The starting design is a nanobody modelled against an HTH arsR-type domain-containing protein.

Target: MDQVEIFKALSNKTRLQILNWLKDPDLNFPEQKQHANFDHGVCVGQIQVKAGLTQSTVSEYLSTLQRAGLVKSTRVGQWTYYQRNEEAFDALSKIIQTDI

Starting nanobody, numbered sequentially along its chain: QVQLQESGGGLVQAGGSLRLSCAASGRTDDIKNIGWFRQAPGKEREFVATVDWSDGSTVYADFVKGRFTLSRDNAKNMVYLQMNSLKPEDTAVYYCGAGVLPLLSSREELYYYWGQGTQVTVSS

The two are predicted to dock like this:
Amino acid sequence: MDQVEIFKALSNKTRLQILNWLKDPDLNFPEQKQHANFDHGVCVGQIQVKAGLTQSTVSEYLSTLQRAGLVKSTRVGQWTYYQRNEEAFDALSKIIQTDI
Amino acid sequence: QVQLQESGGGLVQAGGSLRLSCAASGRTDDIKNIGWFRQAPGKEREFVATVDWSDGSTVYADFVKGRFTLSRDNAKNMVYLQMNSLKPEDTAVYYCGAGVLPLLSSREELYYYWGQGTQVTVSS
Repeated sequence: MDQVEIFKALSNKTRLQILNWLKDPDLNFPEQKQHANFDHGVCVGQIQVKAGLTQSTVSEYLSTLQRAGLVKSTRVGQWTYYQRNEEAFDALSKIIQTDI
Repeated sequence: QVQLQESGGGLVQAGGSLRLSCAASGRTDDIKNIGWFRQAPGKEREFVATVDWSDGSTVYADFVKGRFTLSRDNAKNMVYLQMNSLKPEDTAVYYCGAGVLPLLSSREELYYYWGQGTQVTVSS
């Protein structure tokens, strides 16, 4: 994947909103039933509800962000959790500063 | 969260070959690429080669093309650097690094996880 494809992953209003919510999960999401804290991120179901998306659309959006390295997933039992990948955003800021 | 360990370094005569290995463990699903860098005494860390974790595409530094081959075994979370026709100027500590963006880059600052390095010494 080249850097254009990373920026294409960011070029969607709802995907940007998901990333913004994941900056502070305690502020944006209610307590999770399976994991009371957000140490592994936010479960897909909570993201789906807050975004108002179908399951297929939220899954595609999260997959798009994950392929670009912008989110990480953690699977615990049957549940999948997503968190913002801060290392990827650090690397991306360096690219923006020097290559663009 | 990602740990890398190099192996396979050693002493070899000019014209010889070595195969370096980079073993990845931990949150290996977060890895998007694995690159090799080297550092000779008194010099800055220098890009050697990198491979995309998902599609296997590779980029080599100009000075190593044709002599080194980078390959991966994702089932074993391993990357291999086959180094042939070694020269004394290839003497260095070789490090593997893992990147978190799906972008093949020669810039060491885009690699977030590093191994401890393995010494390669090529005698004349």

The nanobody's CDR3 loop makes most of the contact, lying across target helices that carry Ile6, Glu87, Ala91 and Ile95. CDR1 reaches a target strand at Lys72 to Thr74. All structures and outcomes here are computational predictions, and none has been measured in an experiment. Each trial mutates the best nanobody so far, called the parent sequence.

## Trial 1: position 101

What does alanine in place of Leu101 do? The modelled interface deteriorates sharply, and no reliable pose emerges. This CDR3 leucine sits against the target's Ile6, Ala88, Ala91 and Leu92, a hydrophobic patch that a methyl group probably cannot fill.

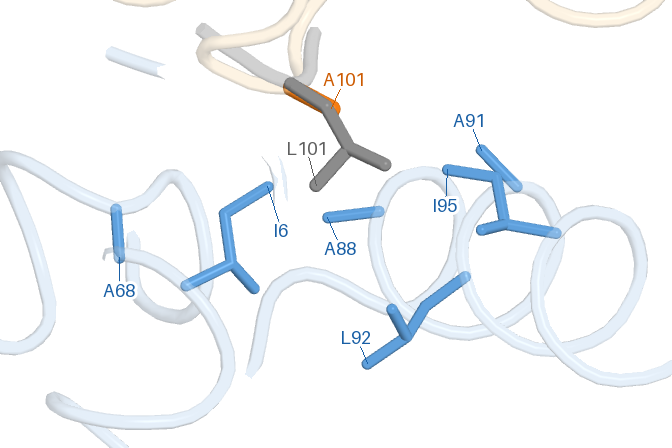
Alanine in place of Leu101, overlaid on the parent's pose near Ile6, Ala88 and Leu92, with the old side chain gray, the new one orange and target residues blue. Dashes in these pictures mark polar contacts in a single prediction; only those that persist from model to model count as bonds in the text.

## Trial 2: positions 30 and 107

How does the design fare with asparagine in place of Asp30 and histidine in place of Arg107? The predicted loss is large, with no dependable placement. Asp30 rests against the target's Lys72, while Arg107 hydrogen-bonds to Thr98 and forms a salt bridge with Asp99. Losing either charge could be responsible.

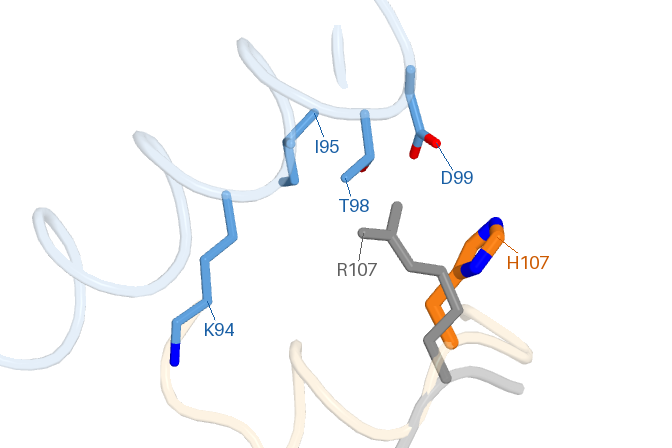
Histidine in place of Arg107, near the target's Thr98 and Asp99.

## Trial 3: positions 112 and 113

What about asparagine in place of Tyr112 and leucine in place of Tyr113? The pair badly underperforms in silico, leaving the pose uncertain. Both tyrosines lie against the target's Glu87, and Tyr113 hydrogen-bonds to it. Leucine cannot make that bond, though the two effects are not separated.

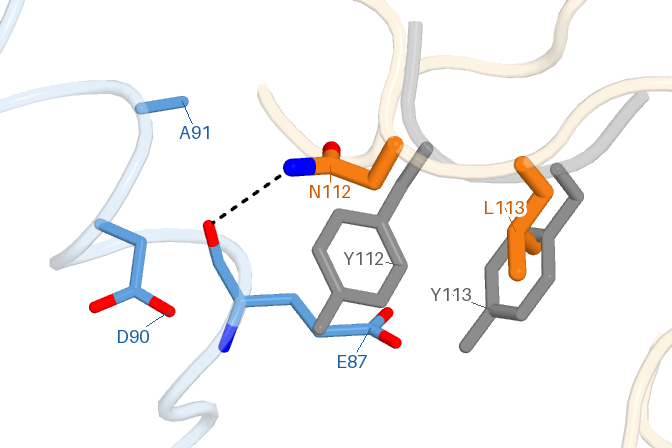
Asparagine and leucine in place of Tyr112 and Tyr113, near the target's Glu87, Asp90 and Ala91.

## Trial 4: position 112

And alanine in place of Tyr112 alone? The modelled interaction gets stronger, and this becomes the parent sequence. Alanine touches the target's Glu87 just as tyrosine did, so the contacts do not explain the gain. The ring seems dispensable in this setting.

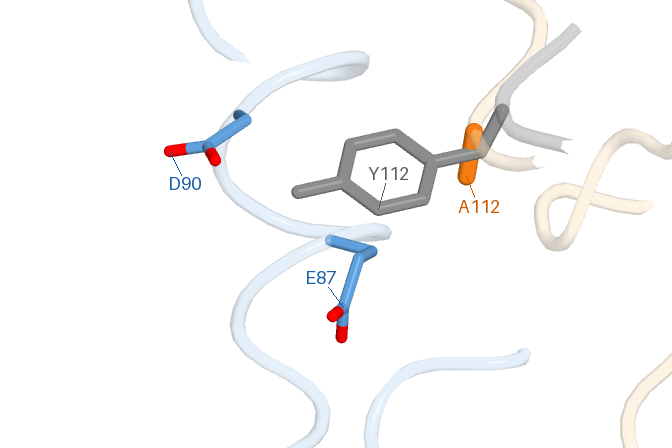
Alanine in place of Tyr112, near the target's Glu87 and Asp90.

## Trial 5: positions 102 and 112

What follows from isoleucine in place of Pro102, with tyrosine in place of Ala112? The variant is far inferior by the score and has no trustworthy pose. Pro102 nestles against the target's Met1, Ile6 and Ala68, and its ring may hold CDR3 in shape. Since the starting design held a pose with Tyr112, suspicion falls on isoleucine, though it is not tested alone.

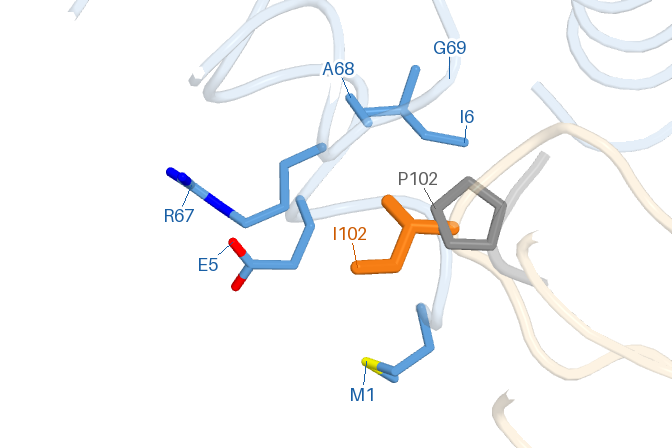
Isoleucine in place of Pro102, near the target's Met1, Ile6 and Ala68.

## Trial 6: position 52

How does arginine in place of Asp52 perform? It brings a predicted gain and is carried forward. The CDR2 aspartate had no steady contact, whereas arginine forms a salt bridge with the target's Asp2. That charge pairing apparently outweighs Pro102 losing touch with Met1.

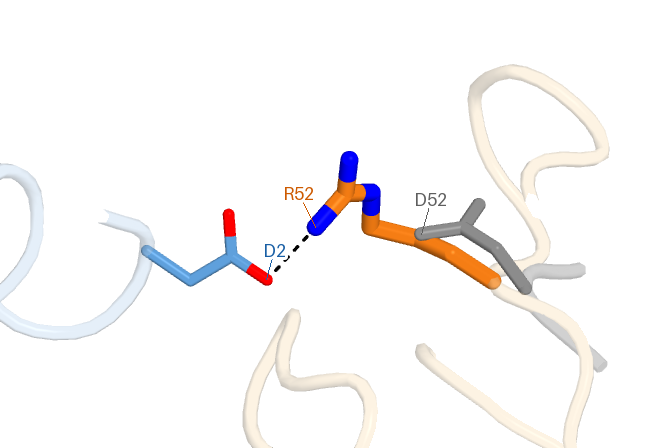
Arginine in place of Asp52, near the target's Asp2.

## Trial 7: positions 27 and 101

What happens with tyrosine in place of Arg27 and lysine in place of Leu101? The modelled interaction gets much weaker, and the pose is unresolved. Arg27 hydrogen-bonds to the target's Thr74 and Ser73 backbone, while Leu101 covers the hydrophobic patch. Burying a charge there is plausibly costly, but either mutation could contribute.

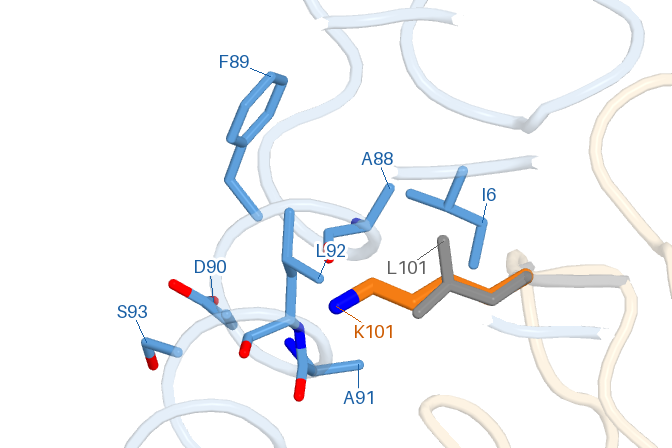
Lysine in place of Leu101, overlaid on the parent's pose near the target's Ile6, Ala88 and Leu92.

## Trial 8: position 103

Does glutamate in place of Leu103 help? No, the predicted loss is large. In the parent sequence, leucine contacts the target's Asp2, Gln3, Ile6 and Ile95. Glutamate gains a hydrogen bond to Gln3, but leaves both isoleucines and sits close to Asp99. Lost hydrophobic contact and charge repulsion are the likely costs.

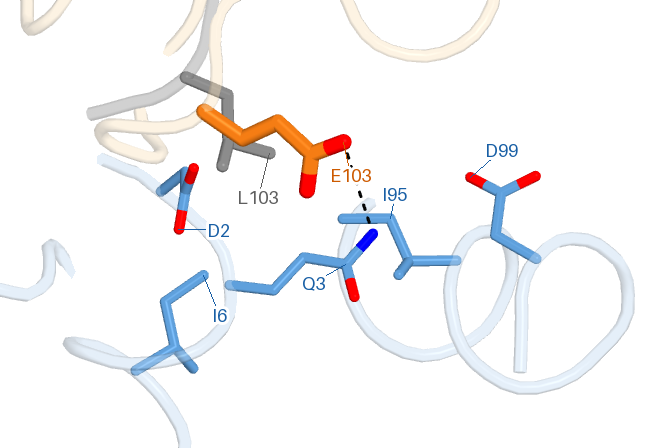
Glutamate in place of Leu103, near the target's Gln3, Ile6, Ile95 and Asp99.

## Trial 9: position 103

What of isoleucine in place of Leu103? The score hardly moves, and leucine stays. Isoleucine gives up the target's Ile95 but keeps Asp2, Gln3 and Ile6, suggesting that hydrophobic character matters more here than exact shape.

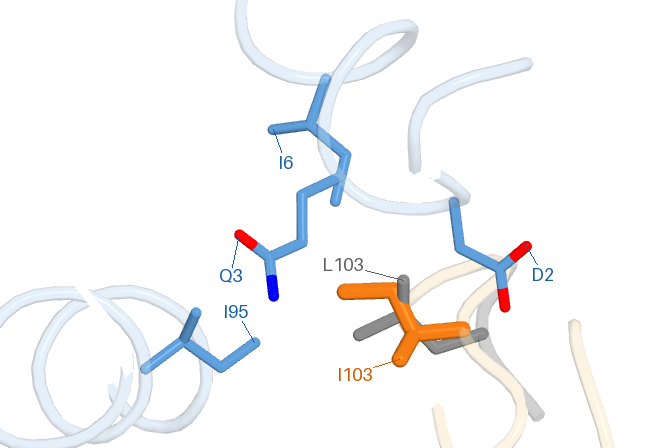
Isoleucine in place of Leu103, near the target's Asp2, Gln3, Ile6 and Ile95.

## Trial 10: position 27

How does lysine in place of Arg27 compare? It underperforms in silico. Lysine keeps the hydrogen bonds to the target's Thr74 and Ser73 backbone, and even avoids arginine's closeness to the positive Lys72. These contacts leave the loss unexplained.

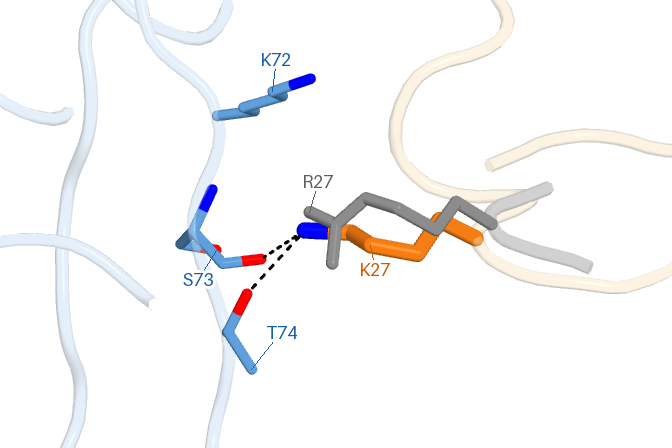
Lysine in place of Arg27, near the target's Lys72, Ser73 and Thr74.

## Trial 11: position 104

What comes of lysine in place of Leu104? The modelled interaction is about as strong as before, so the parent sequence stands. Leucine only grazes the target's Asp2. Lysine adds a backbone hydrogen bond to it but no salt bridge, so its charge appears to go unused.

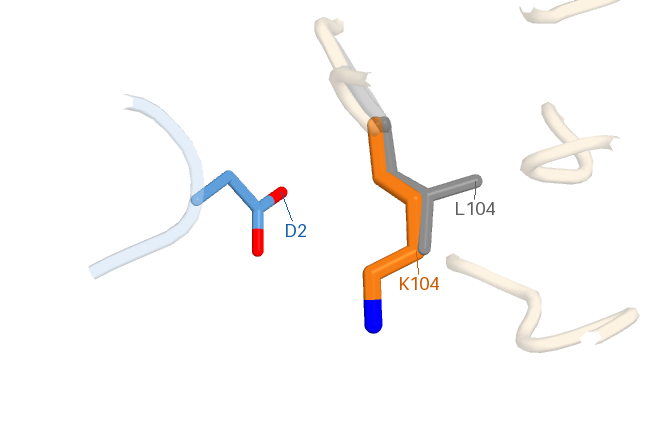
Lysine in place of Leu104, near the target's Asp2.

## Trial 12: positions 104 and 112

What about arginine in place of Leu104, with tyrosine in place of Ala112? The modelled interface improves, and both mutations are kept. Arg104 lies against the target's Asp2, with a salt bridge and a backbone hydrogen bond. Where alanine touched only Glu87, Tyr112 now also meets Asp90 and Ala91, hydrogen-bonding to Asp90, Lys94 and the Ala91 backbone. Both add contacts, so neither can take sole credit.

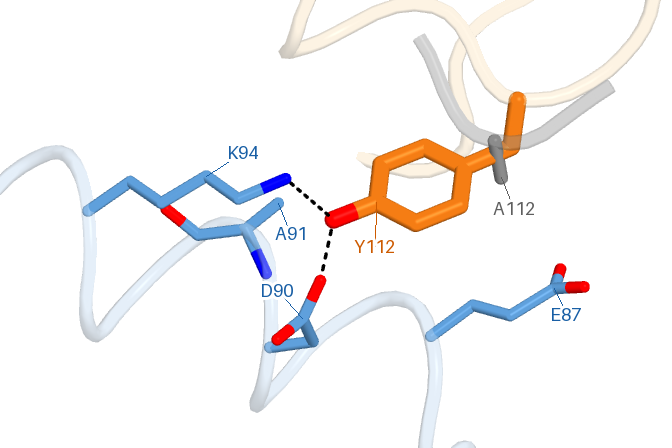
Tyrosine in place of Ala112, near the target's Glu87, Asp90, Ala91 and Lys94.

## Trial 13: position 110

How does lysine in place of Leu110 fare? It is far inferior by the score, with no settled pose. Leucine rests on the target's Ala91, Lys94 and Ile95. Lysine would bring a charge onto a largely nonpolar surface beside another lysine, probably a poor match on both counts.

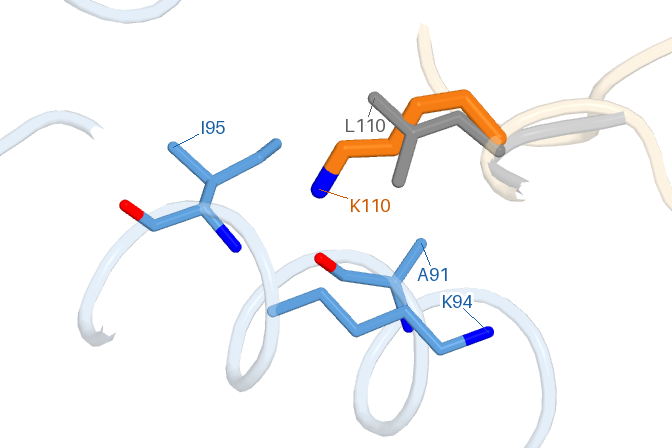
Lysine in place of Leu110, overlaid on the parent's pose near the target's Ala91, Lys94 and Ile95.

## Trial 14: position 104

What does glutamate in place of Arg104 do? The modelled interaction weakens greatly. Glutamate loses the target's Asp2 and merely brushes Met1. The nanobody's Arg52 also loses its salt bridge, and Leu103 leaves Ile95, despite a few new contacts elsewhere. Repulsion from Asp2 may unsettle this whole edge.

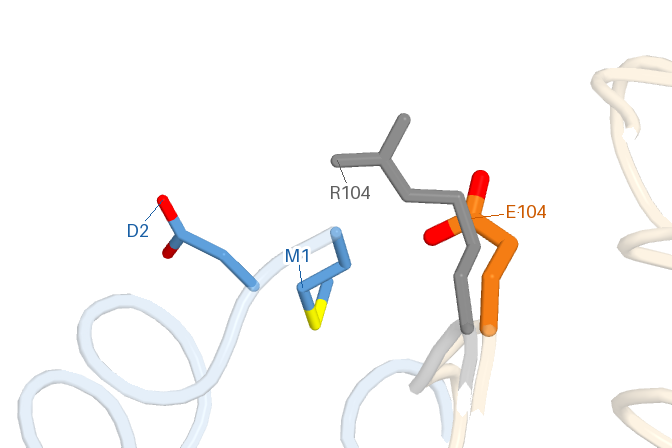
Glutamate in place of Arg104, near the target's Met1 and Asp2.

## Trial 15: position 52

And tyrosine in place of Arg52? A large predicted loss follows, and no convincing pose remains. Tyrosine cannot reproduce the salt bridge to the target's Asp2. Earlier designs held a pose without that bridge, so the ring's bulk may also matter.

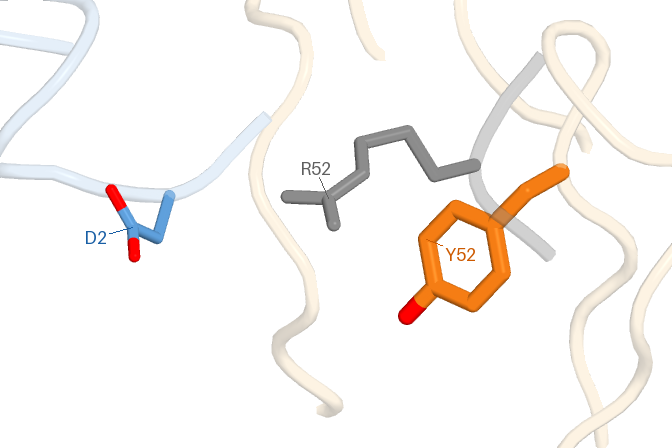
Tyrosine in place of Arg52, near the target's Asp2.

## Trial 16: position 101

How does tyrosine in place of Leu101 turn out? The modelled interface deteriorates severely, leaving the placement in doubt. The site formed by the target's Ile6, Ala88, Ala91 and Leu92 seems to suit leucine's size, with alanine too small and tyrosine too bulky or polar.

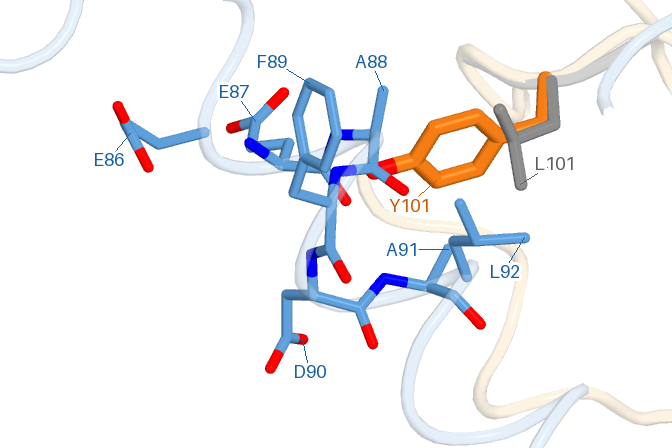
Tyrosine in place of Leu101, overlaid on the parent's pose near the target's Ala88, Ala91 and Leu92.

## Trial 17: position 52

What changes with lysine in place of Arg52? The two perform about equally in silico, and arginine stays. The salt bridge moves from the target's Asp2 to Glu5, which Pro102 now touches too. Either acidic partner appears to serve.

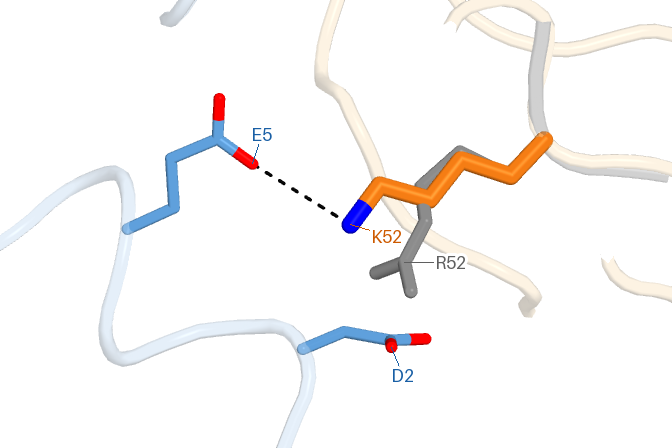
Lysine in place of Arg52, near the target's Asp2 and Glu5.

## What the predictions favor

The best design comes from trial 12. It carries arginines in place of Asp52 and Leu104, with Tyr112 restored. It is far superior to the start by the score, and its interface is confidently predicted.

Final nanobody: QVQLQESGGGLVQAGGSLRLSCAASGRTDDIKNIGWFRQAPGKEREFVATVRWSDGSTVYADFVKGRFTLSRDNAKNMVYLQMNSLKPEDTAVYYCGAGVLPLRSSREELYYYWGQGTQVTVSS

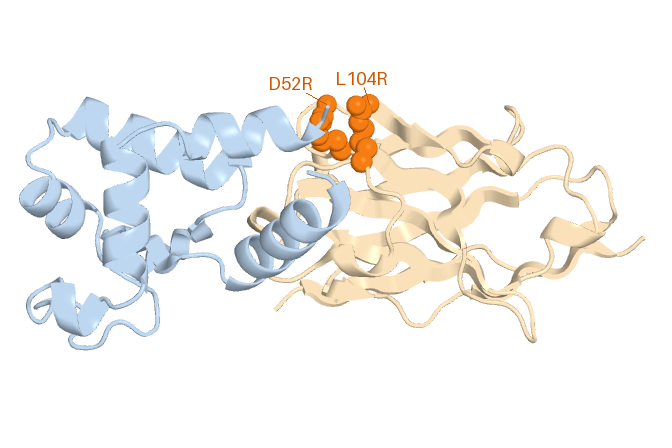
The whole final complex, with the target pale blue, the nanobody pale orange and side chains that differ from the start as orange spheres.

The predictions favor a hydrophobic CDR3 center over the target's Ile6, Ala88, Ala91, Leu92 and Ile95: leucine at nanobody positions 101 and 110, and leucine or isoleucine at 103. Beside it, the target's acidic Asp2 and Glu5 suit positive partners, with arginine or lysine at 52 and arginine at 104, which was tried only alongside Tyr112.

Arginine is preferred to lysine at 27. Asp30, Pro102, Arg107 and Tyr113 are prudent to keep, though each was changed only in a pair. The best residue at 112 seems to depend on the rest of the design. The models argue against charge in the hydrophobic center, a much smaller or larger residue at 101, tyrosine at 52, and acidic side chains facing the target's Asp2 or Asp99.